# Designing a minibinder for a cyclophilin TM1367-like domain

The target is a cyclophilin TM1367-like domain-containing protein from Chloroflexota.

Target sequence: MTTIRIQIDEIEIYGTLDDSDTANAVVSVFPFSSSFNTWGDEIYFPIPIELDITNGQEVVLEGDIAYWPPGNALCIFYGQTPASRDGEIRAASEVSVIGSIQGDIQVLKSVNKRATINIELS

Starting binder: DEFERAARELAGALKPEFRAFARSQLREIEEEGDEIKQEAVVEFAKENRGKKLTLAELKLFFLAAGELARENQ

A model of the two together, with the target as the first chain:
């Protein structure tokens, strides 16, 4: 398990990534800074890696950190998305869940969409 | 206007249950006043006229449009 620190403006939160090959590849790009998009209660942004995944899921949990192959994107889910039904949290297509946020994820609902997301090893 | 027509066409290319969200996202682009994003929406609508879109394809377009706008600042 790898602990990461995520900072957006004044918001500072922590997460853990598992030891999957996908997670290890993602960690190799840190420290990383990017602008980001939101999609419902999801932050996503491209990272400079291109991975094939053989195991994925569409329904995820609040706080999940995932890799989305179509956009080569790292995703953070903090609530329902446009694809969600019946209280579920659902990605637009299959993602590889590689970790989760620790602590109060609801602070992400108020992020400034023009901000920069910064991620580094903790 | 040209952006509003393009936005309606793109939203209409989705399944009905996703149209309201798509319109909300496209209105947000208009309200930001980012001319590069707005032009990208118009061009994307033209390229996909008459085609059905998945939600994932639209999400991917929004990612690309954001990158394009940021590259030109």
């Amino acid at each position: 398990m790898t602990t990461i620190r995520i900072q957006i403006d004044e918001i500072e939160i922590y997460g853990t990534l598992d030891d999957s090959d996908t997670a290890n590849a993602v960690v190799s790009v840190f420290p990383f800074s990017s602008s980001f998009n939101t999609w419902g209660d999801e932050i996503y942004f491209p990272i400079p890696i291109e991975l094939d995944i053989t195991n994925g899921q569409e329904v995820v949990l609040e706080g999940d950190i995932a890799y989305w192959p179509p956009g080569n994107a790292l995703c953070i889910f903090y609530g329902q998305t446009p694809a969600s039904r019946d209280g579920e949290i659902r990605a637009a297509s299959e993602v590889s869940v590689i970790g989760s946020i620790q602590g109060d994820i609801q602070v992400l609902k108020s992020v400034n969409k023009r901000a920069t997301i910064n991620i580094e090893l903790s | 206007d040209e952006f509003e027509r393009a936005a309606r066409e793109l939203a209409g290319a989705l399944k009905p249950e996703f149209r309201a969200f798509a319109r909300s996202q496209l209105r947000e682009i208009e309200e930001e006043g980012d001319e590069i994003k707005q032009e990208a929406v118009v061009e994307f609508a033209k390229e996909n006229r008459g085609k059905k879109l998945t939600l994932a394809e639209l999400k991917l377009f929004f990612l690309a449009a954001g990158e394009l706008a940021r590259e030109n600042q």

All structures and binding effects here are predictions from modelled interfaces, not measurements.

## Binder helices 2 and 4

Problem: Binder E17 grazes target R85, and binder E28 forms a salt bridge with target K113. Would you expect E to L at position 17 and E to P at position 28 to destabilise the complex?

Solution: Yes, it is likely destabilised, and no reliable pose emerges. Proline cannot keep the salt bridge and may disrupt helix 2.

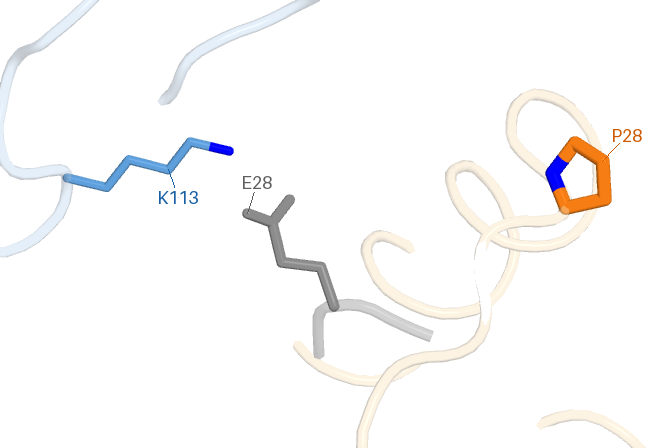
E to P at position 28 near target K113, overlaid on the parent's pose, with old side chains gray, new ones orange and target residues blue. Dashes in these pictures mark polar contacts in a single prediction; a bond that most other predictions lack is treated as absent in the text.

Problem: A design has F to Y at position 18, K to E at position 59 and R to Y at position 70. Binder F18 grazes target P82 and R85, while binder R70 hydrogen-bonds to target S35. Binder K59 lies against target W39, Y44 and W68, pairs with E42 and makes a backbone hydrogen bond with Y44. What is this likely to do to binding?

Solution: Likely diminish it greatly, leaving the pose uncertain. One suspect is the new negative charge facing target E42.

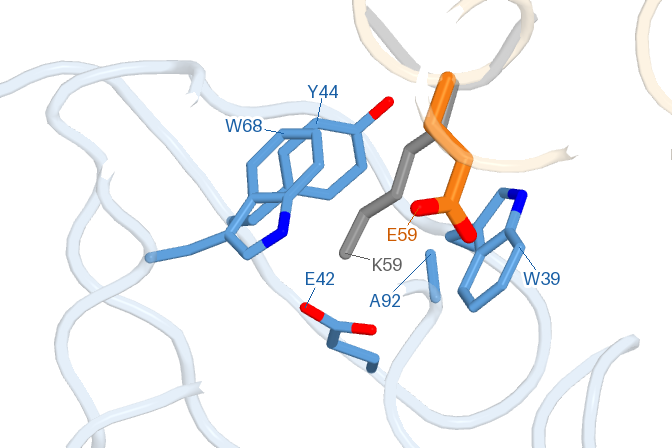
K to E at position 59, overlaid near target W39, E42, Y44 and W68.

Problem: Binder L55 rests on target W39, P82 and A83, while binder E28 and R70 reach target K113 and S35. With E to A at position 28, L to D at position 55 and R to L at position 70, how would the binder fare?

Solution: Likely worse than the parent sequence, with no dependable pose. Aspartate probably suits that nonpolar patch poorly, and the other substitutions remove polar partners.

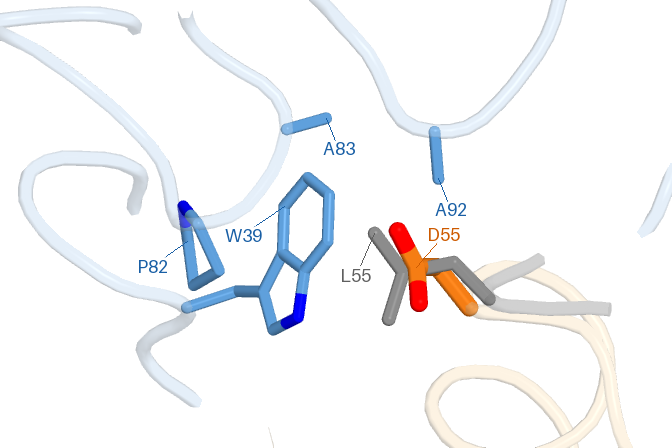
L to D at position 55 near target W39, P82 and A83.

Problem: Binder L60 contacts target W68, and binder E67 contacts target P46. Could L to N at position 60 and E to N at position 67 cost the binder some grip?

Solution: Yes, the predicted grip loosens and the pose is unresolved. Short, polar asparagines may cover these rings less well.

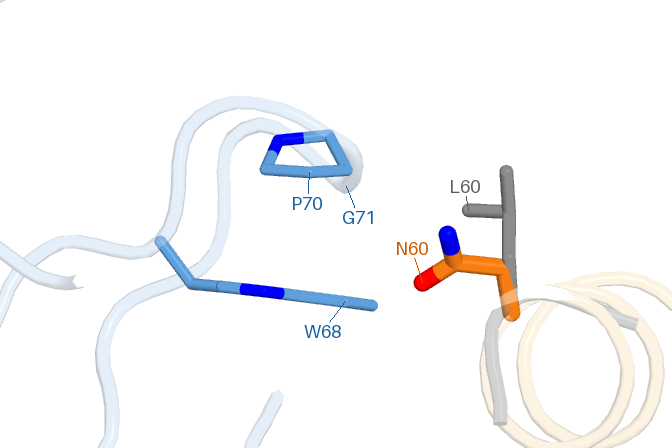
L to N at position 60, overlaid near target W68, P70 and G71.

Problem: Binder K59 pairs with target E42, and binder L63 nestles against target Y44, P46 and G71. Should I prioritize K to Y at position 59 with L to K at position 63?

Solution: No, predicted binding falls sharply, without a trustworthy pose. Tyrosine cannot form the salt bridge, and the new lysine may put charge on a nonpolar surface.

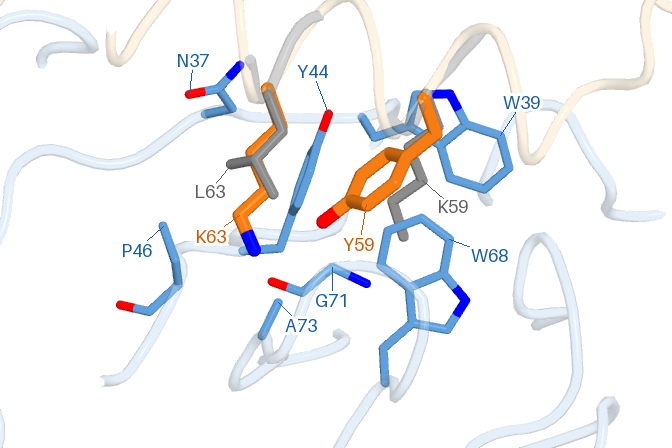
K to Y at position 59 and L to K at position 63, overlaid near target W39, Y44 and P46.

## Around the contact face of helix 4

Problem: Neither binder E4 nor A64 steadily touches the target. Would you expect E to R at position 4 and A to N at position 64 to destabilise the complex?

Solution: No, it is likely much more stable, and this design becomes the parent sequence. Neither new residue makes a steady contact, so the contacts do not explain the gain.

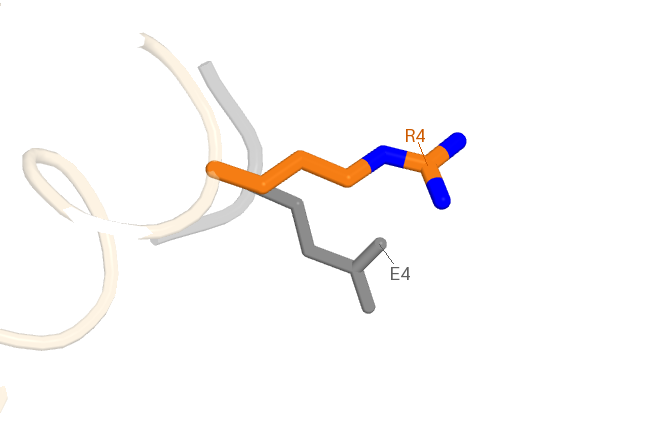
E to R at position 4, with no target residue close enough to draw.

Problem: Binder L58 and F62 lean on target W39, F62 makes a backbone hydrogen bond with target N37, and binder E67 meets target P46. What are L to A at position 58, F to Y at position 62 and E to F at position 67 likely to do to binding?

Solution: Likely diminish it greatly, with no clear pose. Alanine may leave target W39 less covered, while the new rings may crowd the interface.

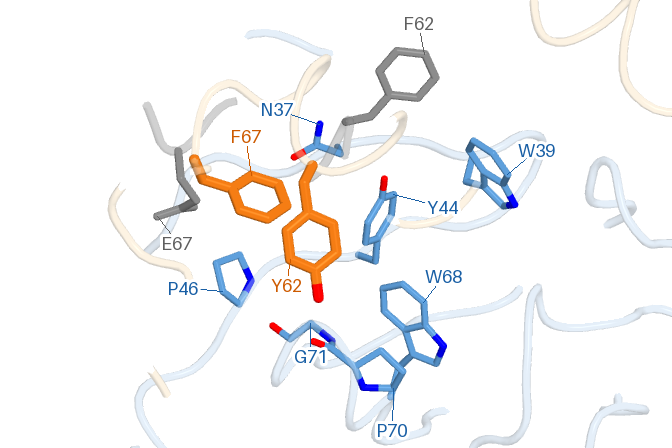
F to Y at position 62 and E to F at position 67, overlaid near target N37, W39 and P46.

Problem: Binder L58 and F62 cover target W39, and binder L63 meets target Y44, P46 and G71. How would a design with L to K at position 58, F to R at position 62 and L to V at position 63 fare?

Solution: Likely far worse than the parent sequence, and its placement is uncertain. Two charges replace hydrophobic cover for the tryptophan, and valine may be too short.

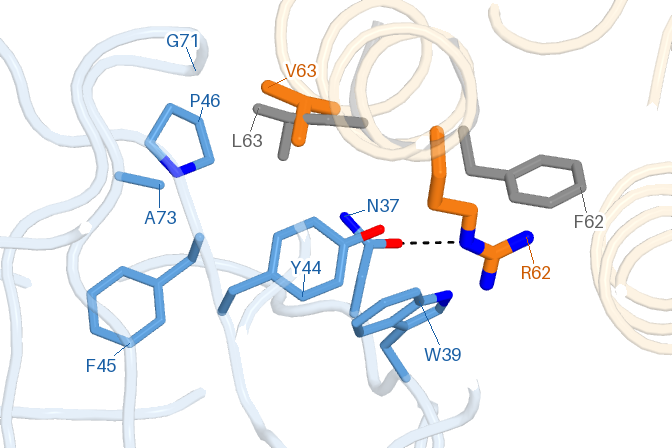
L to V at position 63 and F to R at position 62 near target W39, Y44 and P46.

Problem: Binder V41 has no steady contact, whereas binder K59 and L63 flank target Y44. Could V to F at position 41, K to M at position 59 and L to F at position 63 cost some grip?

Solution: Yes, the predicted grip loosens greatly, and the pose shifts. Binder M59 slides toward target P46 and G71, lacking the bridge to E42. Binder F63 keeps only target P46, and binder L55 leaves target W39 and P82. New contacts from binder F21 and S24 apparently cannot compensate.

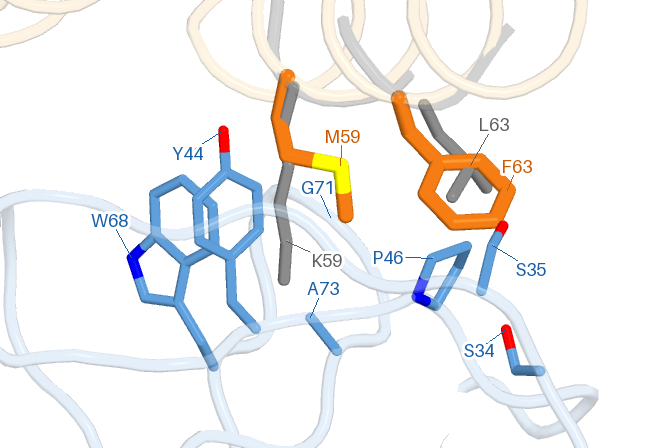
K to M at position 59 and L to F at position 63 near target Y44, P46 and W68, with the parent overlaid on the new pose.

## The region facing target S35, N37 and P46

Problem: Binder A20, G66 and E71 make no steady target contacts. Should I prioritize A to D at position 20, G to S at position 66 and E to A at position 71?

Solution: Yes, predicted binding rises greatly, and this design becomes the parent sequence. Only binder S66 gains a contact, a hydrogen bond to target N37. That bond may help, as may replacing a flexible helical glycine, but no substitution is isolated.

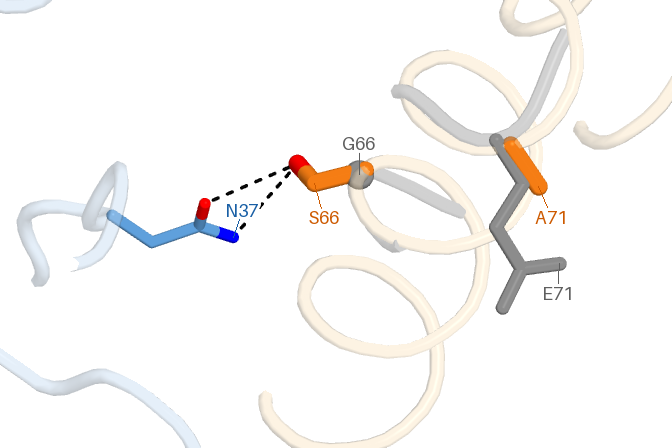
G to S at position 66 and E to A at position 71, with target N37.

Problem: Binder L10 and K52 lack steady contacts, while binder E67 rests on target P46. Would you expect L to I at position 10, K to P at position 52 and E to Q at position 67 to destabilise the complex?

Solution: No, it is likely stabilised, and all three are carried forward. Binder Q67 keeps target P46, and binder K59 picks up target A92. Glutamine offers similar reach without charge, and proline may stiffen its loop; either could contribute.

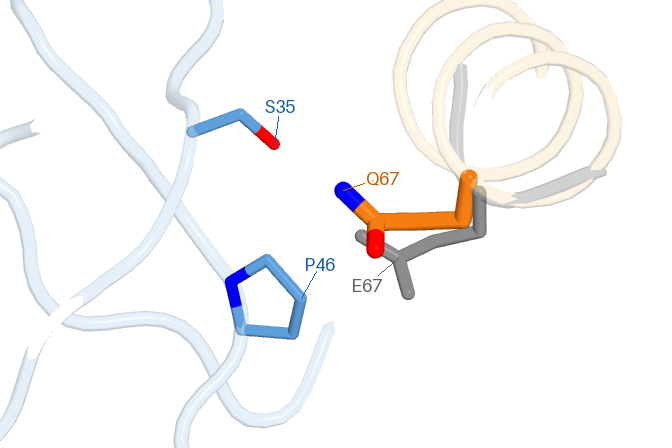
E to Q at position 67 near target S35 and P46.

Problem: Binder A56 touches target A92, and binder L63 touches target Y44, P46 and G71. What are A to S at position 56 and L to H at position 63 likely to do to binding?

Solution: Likely diminish it greatly. Both keep their contacts and add hydrogen bonds, to target S93 and the G71 backbone respectively. However, binder K59 loses its bond to target Y44, and binder F62 and R70 lose theirs to target N37, suggesting that the helix sits less well.

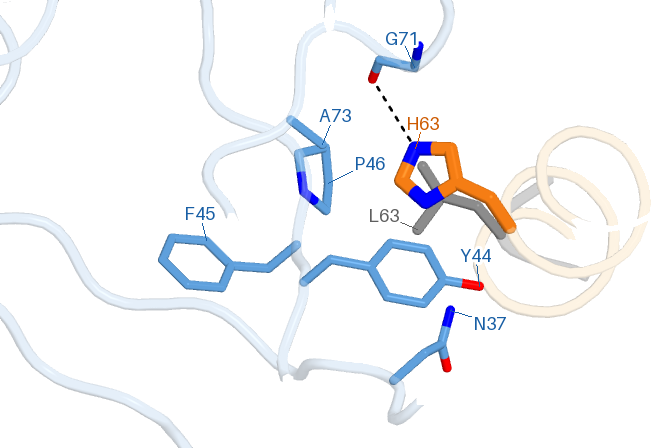
L to H at position 63 near target Y44, P46 and G71.

Problem: Binder F18 brushes target P82, and binder R70 hydrogen-bonds to target S35, N37 and the F36 backbone. How would F to Y at position 18 with R to A at position 70 fare?

Solution: Likely on par with the parent sequence, which is retained. Binder Y18 still brushes target P82, while binder A70 has no steady contact. The arginine's bonds may be worth little, perhaps because water can replace them.

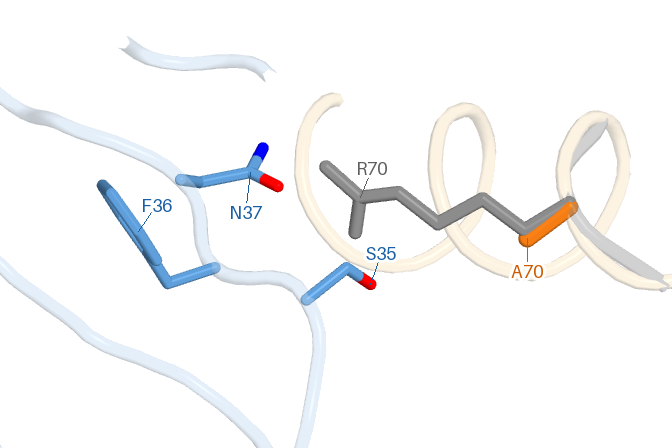
R to A at position 70 near target S35, F36 and N37.

## Across the binding face

Problem: Binder E28 pairs with target K113, binder L60 skims target W68, P70 and G71, and binder F62 meets target N37 and W39. Could E to Y at position 28, L to H at position 60 and F to V at position 62 cost some grip?

Solution: Yes, the predicted grip loosens greatly, and no convincing pose remains. Losing the salt bridge or the aromatic cover on target W39 could be responsible.

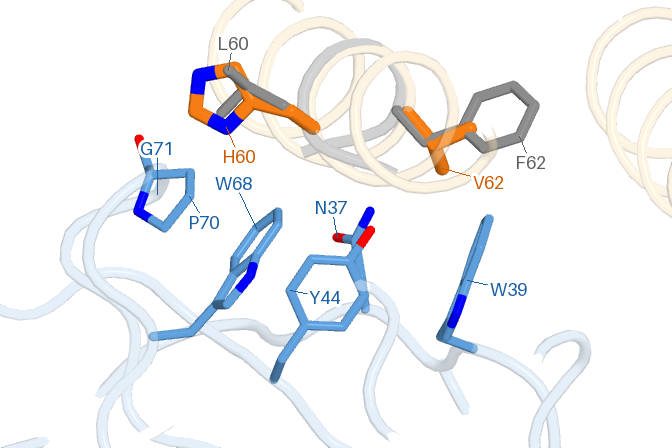
F to V at position 62 and L to H at position 60, overlaid near target N37, W39 and W68.

Problem: Binder K46 and E57 have no steady contacts, while binder R70 bonds to target S35, F36 and N37. Should I prioritize K to R at position 46, E to M at position 57 and R to A at position 70?

Solution: There is no particular reason to: predicted binding is about unchanged, and the parent sequence stays. None of the new residues steadily touches the target, again suggesting that binder R70 is dispensable.

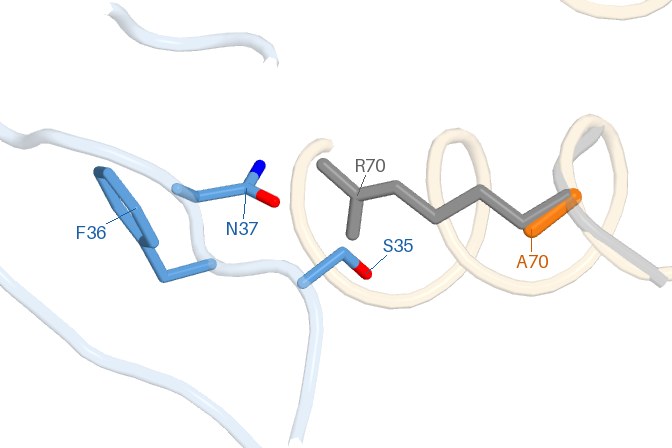
R to A at position 70 beside target S35, F36 and N37.

Problem: Binder L63 sits on target Y44, P46 and G71, and binder R70 reaches target S35, F36 and N37. Would you expect L to N at position 63 and R to A at position 70 to destabilise the complex?

Solution: Yes, it is likely destabilised. Binder N63 keeps its neighbours and bonds to the target G71 backbone, and binder Q25 and L60 gain contacts, but binder F62 loses its bond to target N37. Since alanine at position 70 is tolerated elsewhere, asparagine is the likelier cause, probably fitting this nonpolar site less well than leucine.

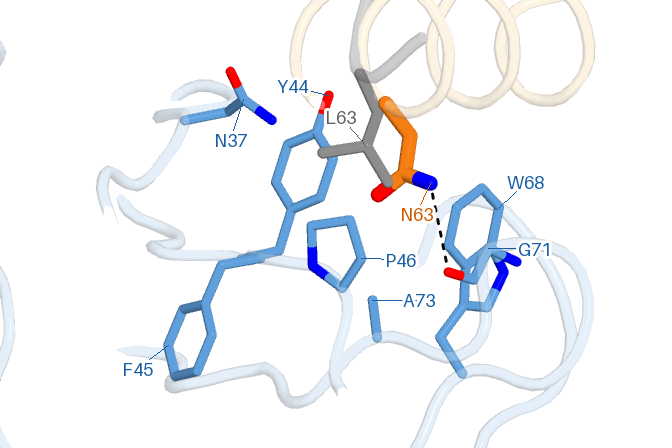
L to N at position 63 near target Y44, P46 and G71.

## What the target wants

The best design, predicted to bind far better than the start, is: DEFRRAAREIAGALKPEFRDFARSQLREIEEEGDEIKQEAVVEFAKENRGKPLTLAELKLFFLNASQLARANQ

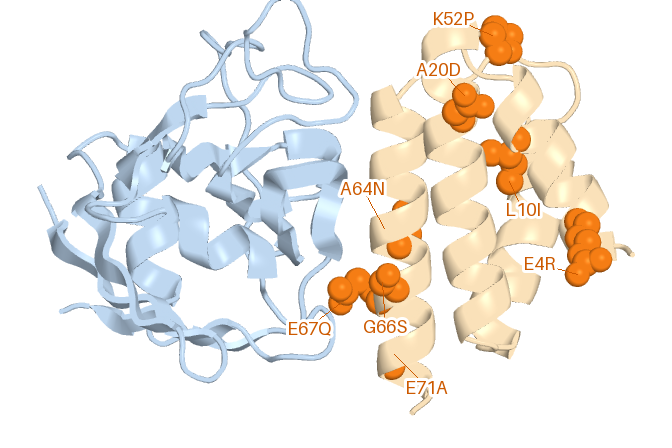
The final complex, with the target pale blue, the binder pale orange and substituted side chains as orange spheres.

The predictions favor keeping the contact face of helix 4, though substitutions always come in groups, so individual roles are inferred. Binder F21, L55, L58 and F62 give hydrophobic cover to target W39. Binder K59 lays its long chain against target aromatics and pairs its charge with target E42. Binder L63 fits target Y44, P46 and G71; every design replacing it with a smaller, larger, polar or charged residue is predicted to bind worse.

At the edges, the predictions favor binder S66 bonding to target N37, Q67 on target P46 and E28 pairing with target K113, while binder R70 appears optional. Residues without target contacts may matter too. The predictions discourage placing charges on the nonpolar patches, removing the positive charge at position 59, and adding hydrogen bonds at the expense of existing ones to target Y44 and N37.